The target is a putative bacteriocin ABC transporter from Eubacteriales, or possibly a single domain of one.

Target sequence: MTERKKELPSISLEQFIDFVEQCQEAYRLSYSSVGDEDKSLQDYLHALEFTDNKYDMHNEALKLWQSRKARRRHKDIMLLNKEIAEYFADGAGKKFLNELRQLLGRQRKQEQYVEGQRAYHRRMPDKD

Starting 63-residue minibinder: GIREDFAFALRLARRFAAYLERKNRKNRKNDGDDDDTDFLLRNVARFFFFLFFFFMRKFRRRR

Structure prediction before any mutation:
Amino acid sequence: MTERKKELPSISLEQFIDFVEQCQEAYRLSYSSVGDEDKSLQDYLHALEFTDNKYDMHNEALKLWQSRKARRRHKDIMLLNKEIAEYFADGAGKKFLNELRQLLGRQRKQEQYVEGQRAYHRRMPDKD
Amino acid sequence: GIREDFAFALRLARRFAAYLERKNRKNRKNDGDDDDTDFLLRNVARFFFFLFFFFMRKFRRRR
């Protein structure tokens, strides 16, 4: 199955569509995560301000430090995916992506027709 | 413009090639076979031609 799957043109087209969708999803999720960390920043700063001992200060500082590192990681992912996600989100890019999805459908139908010709030439019914 | 669309298509093709390389490495576990390289080249070429035809069609629709 895998070797014949790799030879079909629809596999490559589907992989490209999947790639674009993965970029869009990574952008959407990372954008949301950066926003979540931005909302949490004031809570961490407030909690740190109200500590009254070294133990609580260290614990709150650690939470803030981890939050800033997580935000940086999410923002890196967001920026890496921004151009592709935005291009395909509206306008000509969105239209092009939809045209590719329609093309995938037509390509699959043609491939099924060709594979059906091969299956039709096989002698399978005599096994009963 | 044309230059920006072509540059975008090239960047997209390069990112797609990297995606395929990562996907194939997960499936093959350090298989140094030239068949994997040939598969990648074919897929990147097919994708680049699809993008190039799309941009050529876009420019033929100019007013």

The site was mostly helical, with a hydrophobic surface formed by target Phe16, Phe19, Ile84, Tyr87, Phe88 and Phe96 and polar neighbours such as Ser12, Gln15 and Gln22. The binder laid two helices across it.

All structures and binding outcomes here were computed, and none has been checked by experiment. Every substitution was made in the binder, starting from the best design so far, called the reference.

## Mutant 1: F8E, F54W, R57Y

Phe8 in helix 1 lay against target Ile84 and Tyr87. In helix 2, Phe54 touched target Phe96, while Arg57 had no steady partner. Relative to the reference, the substitutions lowered predicted affinity. The mutant could not be placed reliably, perhaps because glutamate brought charge to a hydrophobic patch.

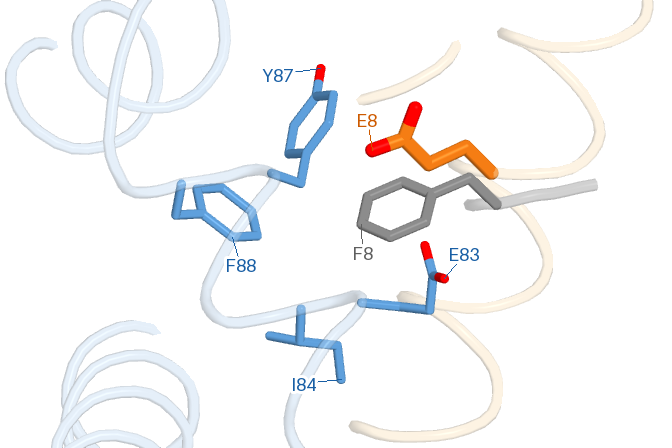
F8E overlaid on the reference pose, with the old side chain gray, the new one orange, and target Glu83, Ile84, Tyr87 and Phe88 blue. The close-ups each come from a single predicted structure, whose polar contacts are dashed; only those that persist from model to model count as bonds in the text.

## Mutant 2: Y19W, R25K

In helix 1, Tyr19 rested on target Phe19 and Gln22, and Arg25 made no lasting contact. Predicted affinity improved, and this became the reference. The pose shifted, with Trp19 also reaching target Gln15 and Asp18 and hydrogen-bonding to Gln22. Binder Lys25 stayed unengaged, so the broader ring plausibly helped, though it was not tested alone.

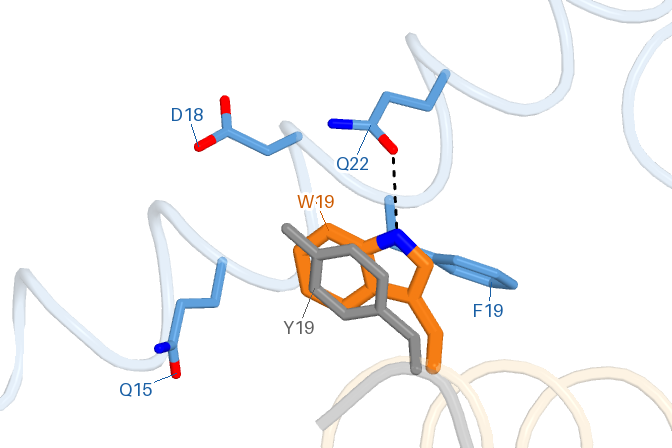
Y19W beside target Gln15, Asp18, Phe19 and Gln22.

## Mutant 3: R46F, F54H, K58E

In the shifted pose, none of these helix 2 positions steadily touched the target. The change increased modelled affinity and was kept. As the binder moved again, His54 hydrogen-bonded to target Tyr87 and met Ala92 and Phe96, Glu58 touched target Ala92, and binder Phe46 stayed free. Contacts also formed with target Lys6 and Ser12. Histidine may suit this spot because its ring can both pack and hydrogen-bond.

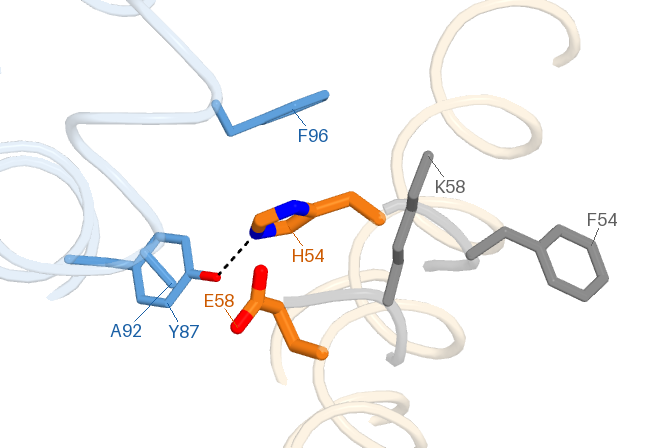
F54H and K58E with target Tyr87, Ala92 and Phe96.

## Mutant 4: R11K, F39A, L51H

Binder Arg11 formed a salt bridge with target Glu83, while Phe39 and Leu51 touched target Lys6 and Phe96, respectively. Of the two designs, the reference was by far the better predicted binder. No dependable pose emerged, possibly because helix 2 lost hydrophobic packing in two places.

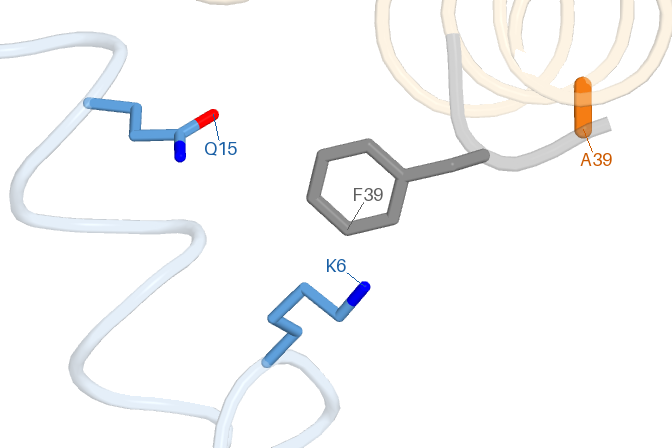
F39A overlaid on the reference pose, near target Lys6 and Gln15.

## Mutant 5: F47L, R57I

In helix 2, Phe47 covered target Ser12, Leu13 and Phe16, and Arg57 paired with target Glu99. On this prediction, the substitutions would weaken binding. Binder Leu47 disengaged and Ile57 only grazed target Glu99. Contacts with target Ala92 vanished, although Phe50 gained target Phe96. The lost salt bridge may have mattered more than the lost ring.

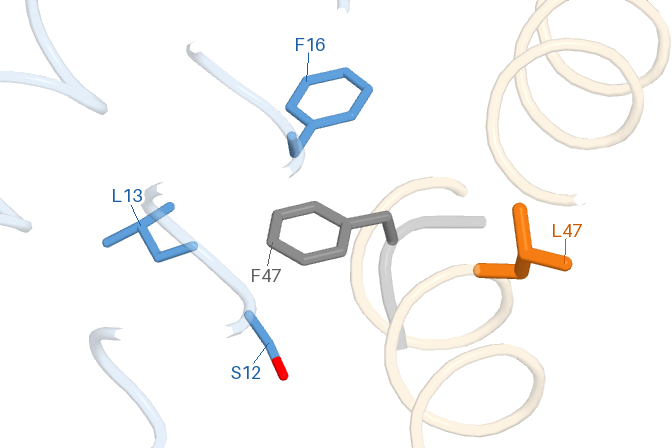
F47L with target Ser12, Leu13 and Phe16.

## Mutant 6: L12S, L20K, R57I

Binder Leu12 nestled among target Phe16, Phe19, Ile84 and Phe88, Leu20 touched target Gln15, and Arg57 bridged to target Glu99. Computed affinity fell far below the reference. The placement was uncertain, and small, polar serine probably filled the hydrophobic pocket poorly.

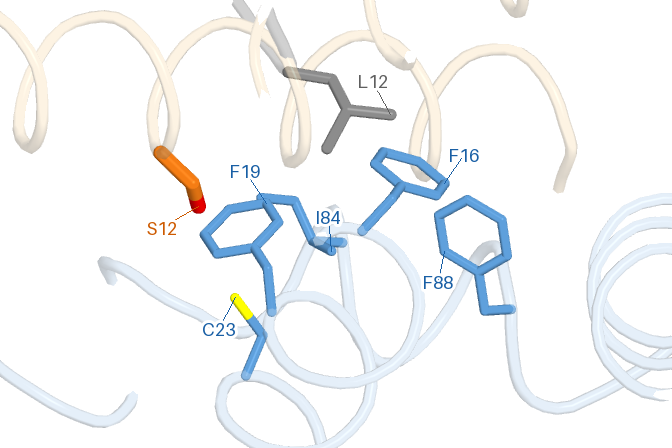
L12S overlaid on the reference pose, among target Phe16, Phe19, Ile84 and Phe88.

## Mutant 7: N43R, E58Y

In helix 2, Asn43 hydrogen-bonded to target Ser12 and Glu58 touched target Ala92. Predicted affinity was severely compromised. Binder Tyr58 kept that contact, but Arg43 lost the hydrogen bond and Phe39 left target Lys6. Arginine may have been too long, or unwelcome near that lysine's positive charge.

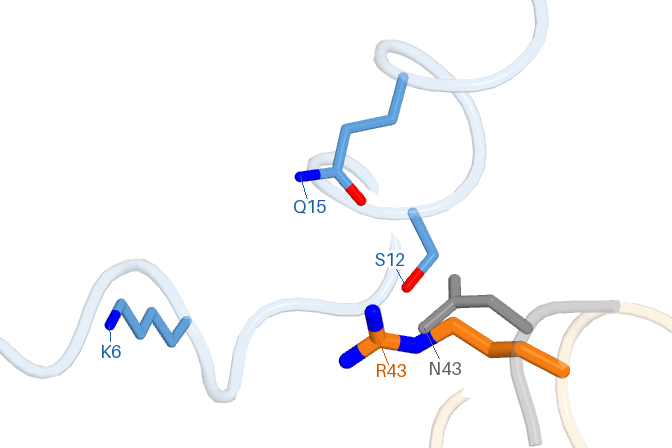
N43R near target Lys6, Ser12 and Gln15.

## Mutant 8: F39Q, H54L

Binder Phe39 leaned on target Lys6, and His54 engaged target Tyr87, Ala92 and Phe96. The change decreased modelled affinity. Neither replacement held a steady contact, and the shifted binder lost interactions with target Ser12 and Phe19, suggesting that one or both rings had helped seat it.

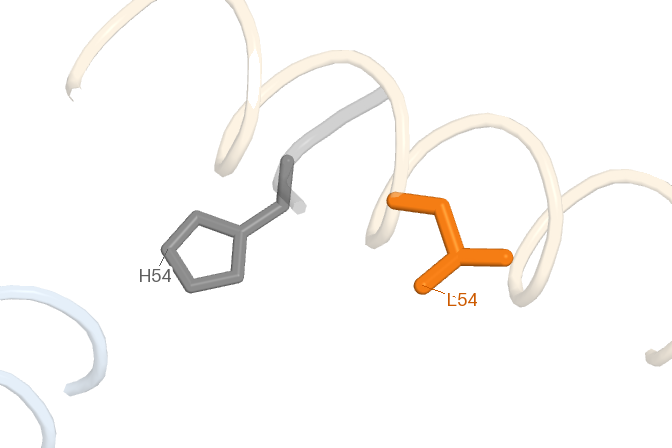
H54L, with the old binder overlaid on the new pose and no target residue close enough to draw.

## Mutant 9: F8L, F16L, F47M

Binder Phe8 touched target Glu83, Ile84 and Tyr87, while binder Phe16 and Phe47 together covered target Ser12, Leu13, Gln15, Phe16 and Phe19. The reference was predicted to bind far better. The mutant found no convincing pose, hinting that smaller hydrophobic side chains could not replace all three rings at once.

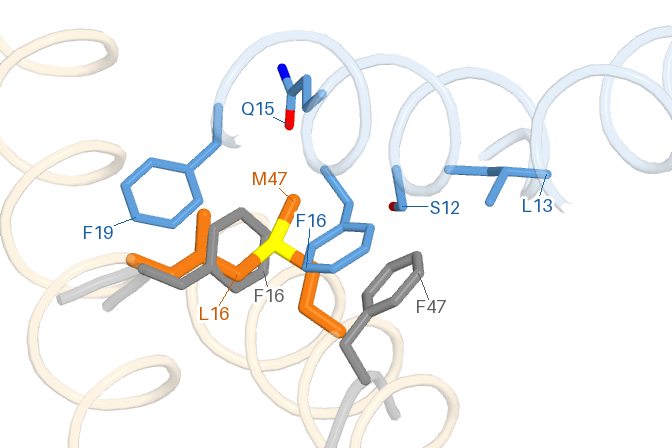
F47M and F16L with target Ser12, Leu13, Gln15, Phe16 and Phe19.

## Mutant 10: F16R, L20M

In helix 1, Phe16 sat against target Gln15, Phe16 and Phe19, with Leu20 also on target Gln15. Binding was expected to be much weaker. The complex could not be modelled with confidence, plausibly because arginine put a charge into an aromatic cluster.

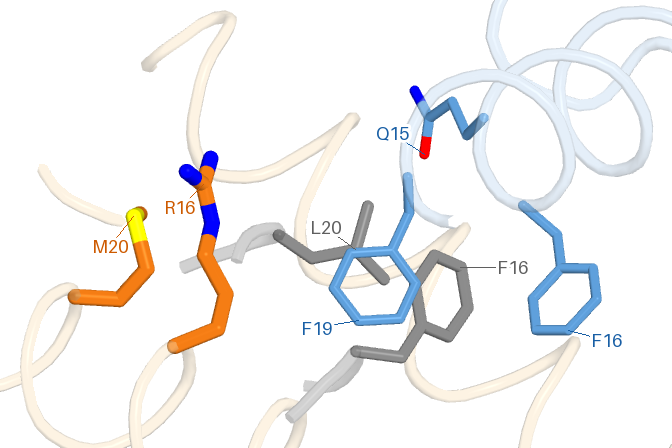
F16R and L20M overlaid on the reference pose, beside target Gln15, Phe16 and Phe19.

## Mutant 11: D31L, F39Y, F50L

Asp31 in the binder's loop had no steady partner, Phe39 touched target Lys6, and Phe50 brushed target Phe96. The substitutions raised predicted affinity and were carried forward. Tyr39 retained target Lys6 and hydrogen-bonded to target Gln15, while both leucines made only glancing contacts. The added hydroxyl is a plausible contributor on this polar edge.

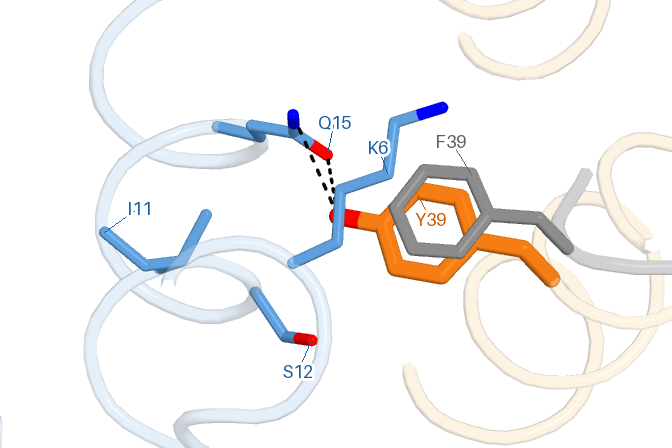
F39Y with target Lys6, Ile11, Ser12 and Gln15.

## Mutant 12: L31Y, F47Y, L51V

Binder Leu31 grazed target Glu3, Phe47 covered target Ser12, Leu13 and Phe16, and Leu51 skimmed target Phe16 and Phe96. Modelled affinity was badly compromised. Val51 settled on target Phe96, but neither tyrosine held a contact. A hydroxyl at position 47 may have been hard to accommodate.

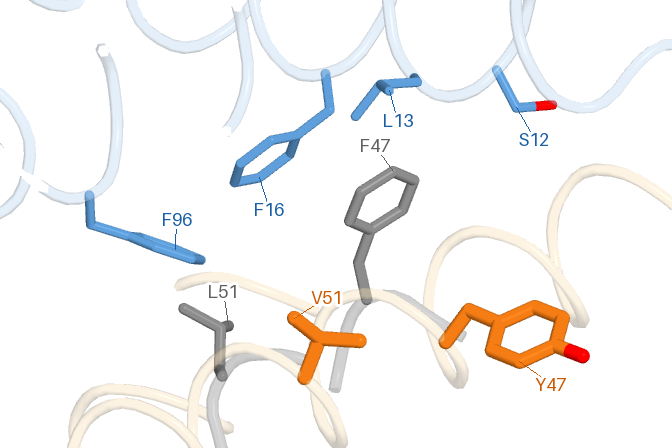
F47Y and L51V near target Ser12, Leu13, Phe16 and Phe96.

## Mutant 13: F8L, L12I

In helix 1, Phe8 met target Glu83, Ile84 and Tyr87, and Leu12 met target Phe19, Ile84 and Phe88. The pair decreased predicted affinity. Leu8 no longer reached target Ile84, and Ile12 traded target Phe19 for Phe16. Leucine may have covered this surface less well than a flat ring.

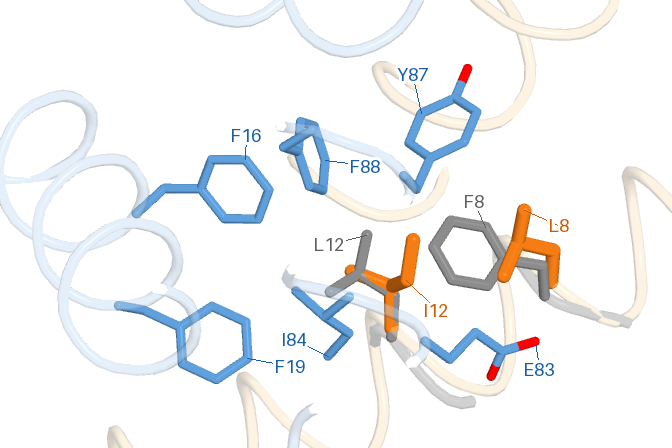
L12I and F8L among target Phe16, Phe19, Glu83, Ile84, Tyr87 and Phe88.

## Mutant 14: F8H, L20N, Y39Q

Binder Phe8 lay on target Glu83, Ile84 and Tyr87, Leu20 brushed target Gln15, and Tyr39 engaged target Lys6 and Gln15. The better predicted binder was the reference, by a wide margin. No reliable arrangement appeared, perhaps because the polar replacements offered too little packing surface.

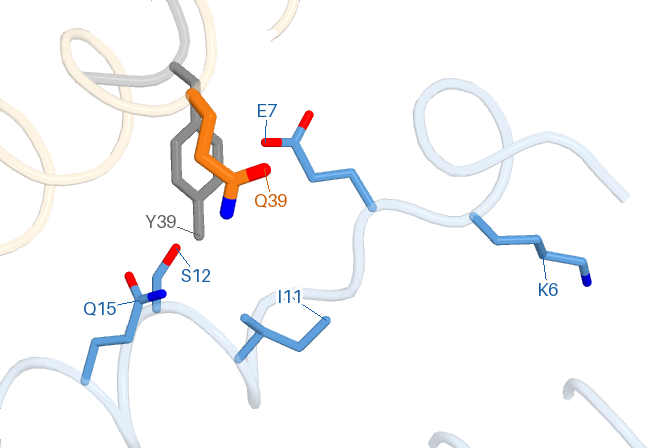
Y39Q near target Lys6, Glu7, Ser12 and Gln15.

## Mutant 15: F16A, H54N, F55Y

Binder Phe16 contacted target Gln15, Phe16 and Phe19, His54 engaged target Tyr87, Ala92 and Phe96, and Phe55 touched target Tyr87. The prediction pointed to much weaker binding. The pose was left in doubt, and removing a ring from each helix may have loosened both.

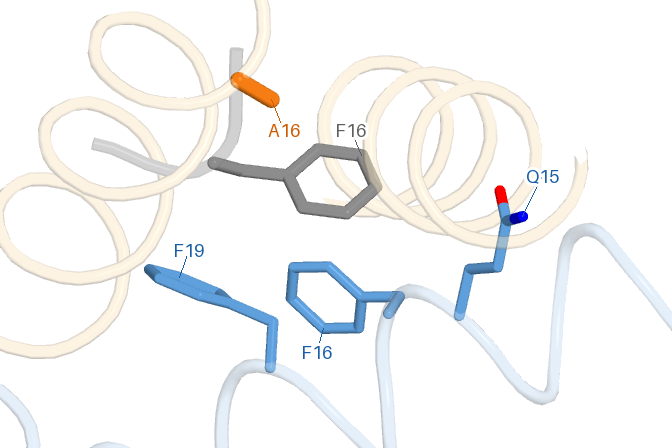
F16A overlaid on the reference pose, beside target Gln15, Phe16 and Phe19.

## Mutant 16: L12I, T37Q, N43Q

Binder Leu12 touched target Phe19, Ile84 and Phe88, Thr37 had no steady partner, and Asn43 hydrogen-bonded to target Ser12. Predicted affinity rose, making this the new reference. Ile12 sat on target Phe16 and Ile84, binder Gln37 stayed free, and Gln43 hydrogen-bonded to both target Ser12 and Gln15. Binder Tyr39 swapped its bond with target Gln15 for one to the Lys6 backbone. Glutamine's extra reach may have improved this polar network.

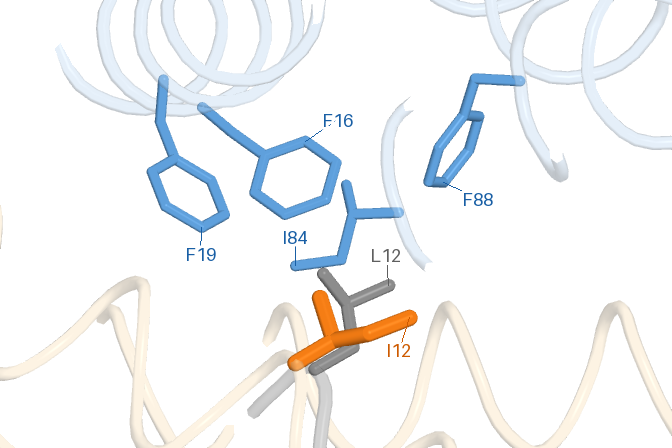
L12I among target Phe16, Phe19, Ile84 and Phe88.

## Mutant 17: R11Y, N30E, F47A

Binder Arg11 paired with target Glu83, Asn30 in the binder's loop was unengaged, and Phe47 covered target Ser12, Leu13 and Phe16. Predicted affinity was essentially unaltered, so the reference stayed. Tyr11 met target Ile84, Ala47 retained target Phe16, and binder Phe46 picked up target Ser12 and Leu13, possibly compensating for the missing ring.

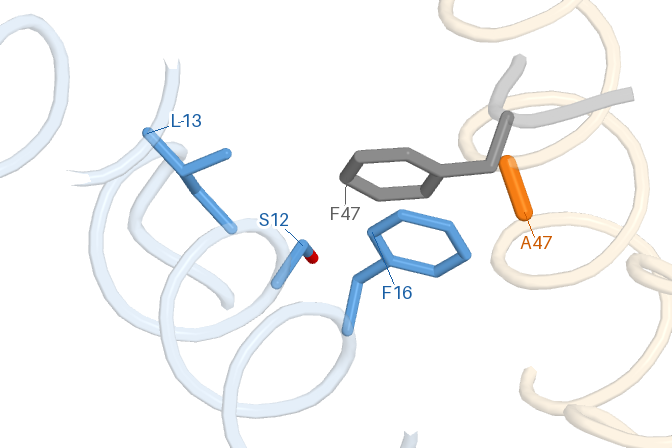
F47A with target Ser12, Leu13 and Phe16.

## What this target wants

The best design was mutant 16, which also carried the substitutions of mutants 2, 3 and 11 and was predicted to bind far better than the start.

Final sequence: GIREDFAFALRIARRFAAWLERKNKKNRKNLGDDDDQDYLLRQVAFFFFLLFFHFMREFRRRR

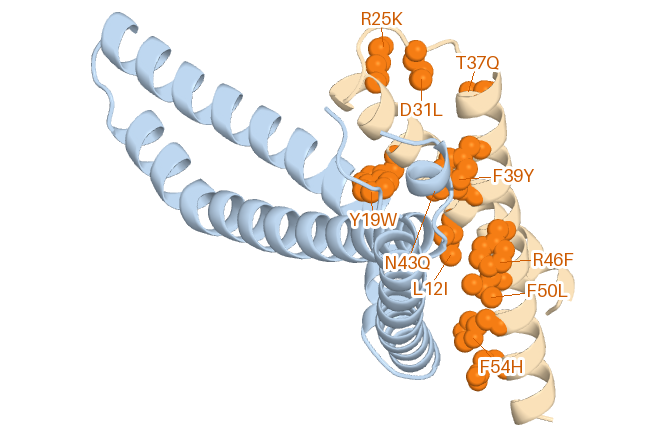
The final complex, with the target pale blue, the binder pale orange and side chains that differ from the start as orange spheres.

Because substitutions came in groups, preferences at single positions remain inferences. On helix 1, the predictions favored aromatic rings at 8, 16 and 19 and leucine or isoleucine at 12, covering target Phe16, Phe19, Ile84 and Tyr87. Binder Arg15, never varied, added hydrogen bonds to target Asn81 and the Leu80 backbone.

On helix 2, they favored side chains that both pack and hydrogen-bond: Tyr39 and Gln43 around target Lys6, Ser12 and Gln15, and His54 at target Tyr87. Arg57 supplied a salt bridge to target Glu99. Binder Phe47 fitted well, though alanine was tolerated in a mutant where a neighbouring ring took over contacts.

The predictions argued against small or polar residues at binder positions 8, 12 and 16, arginine at 43, tyrosine at 47, and removing the rings at 39 and 54.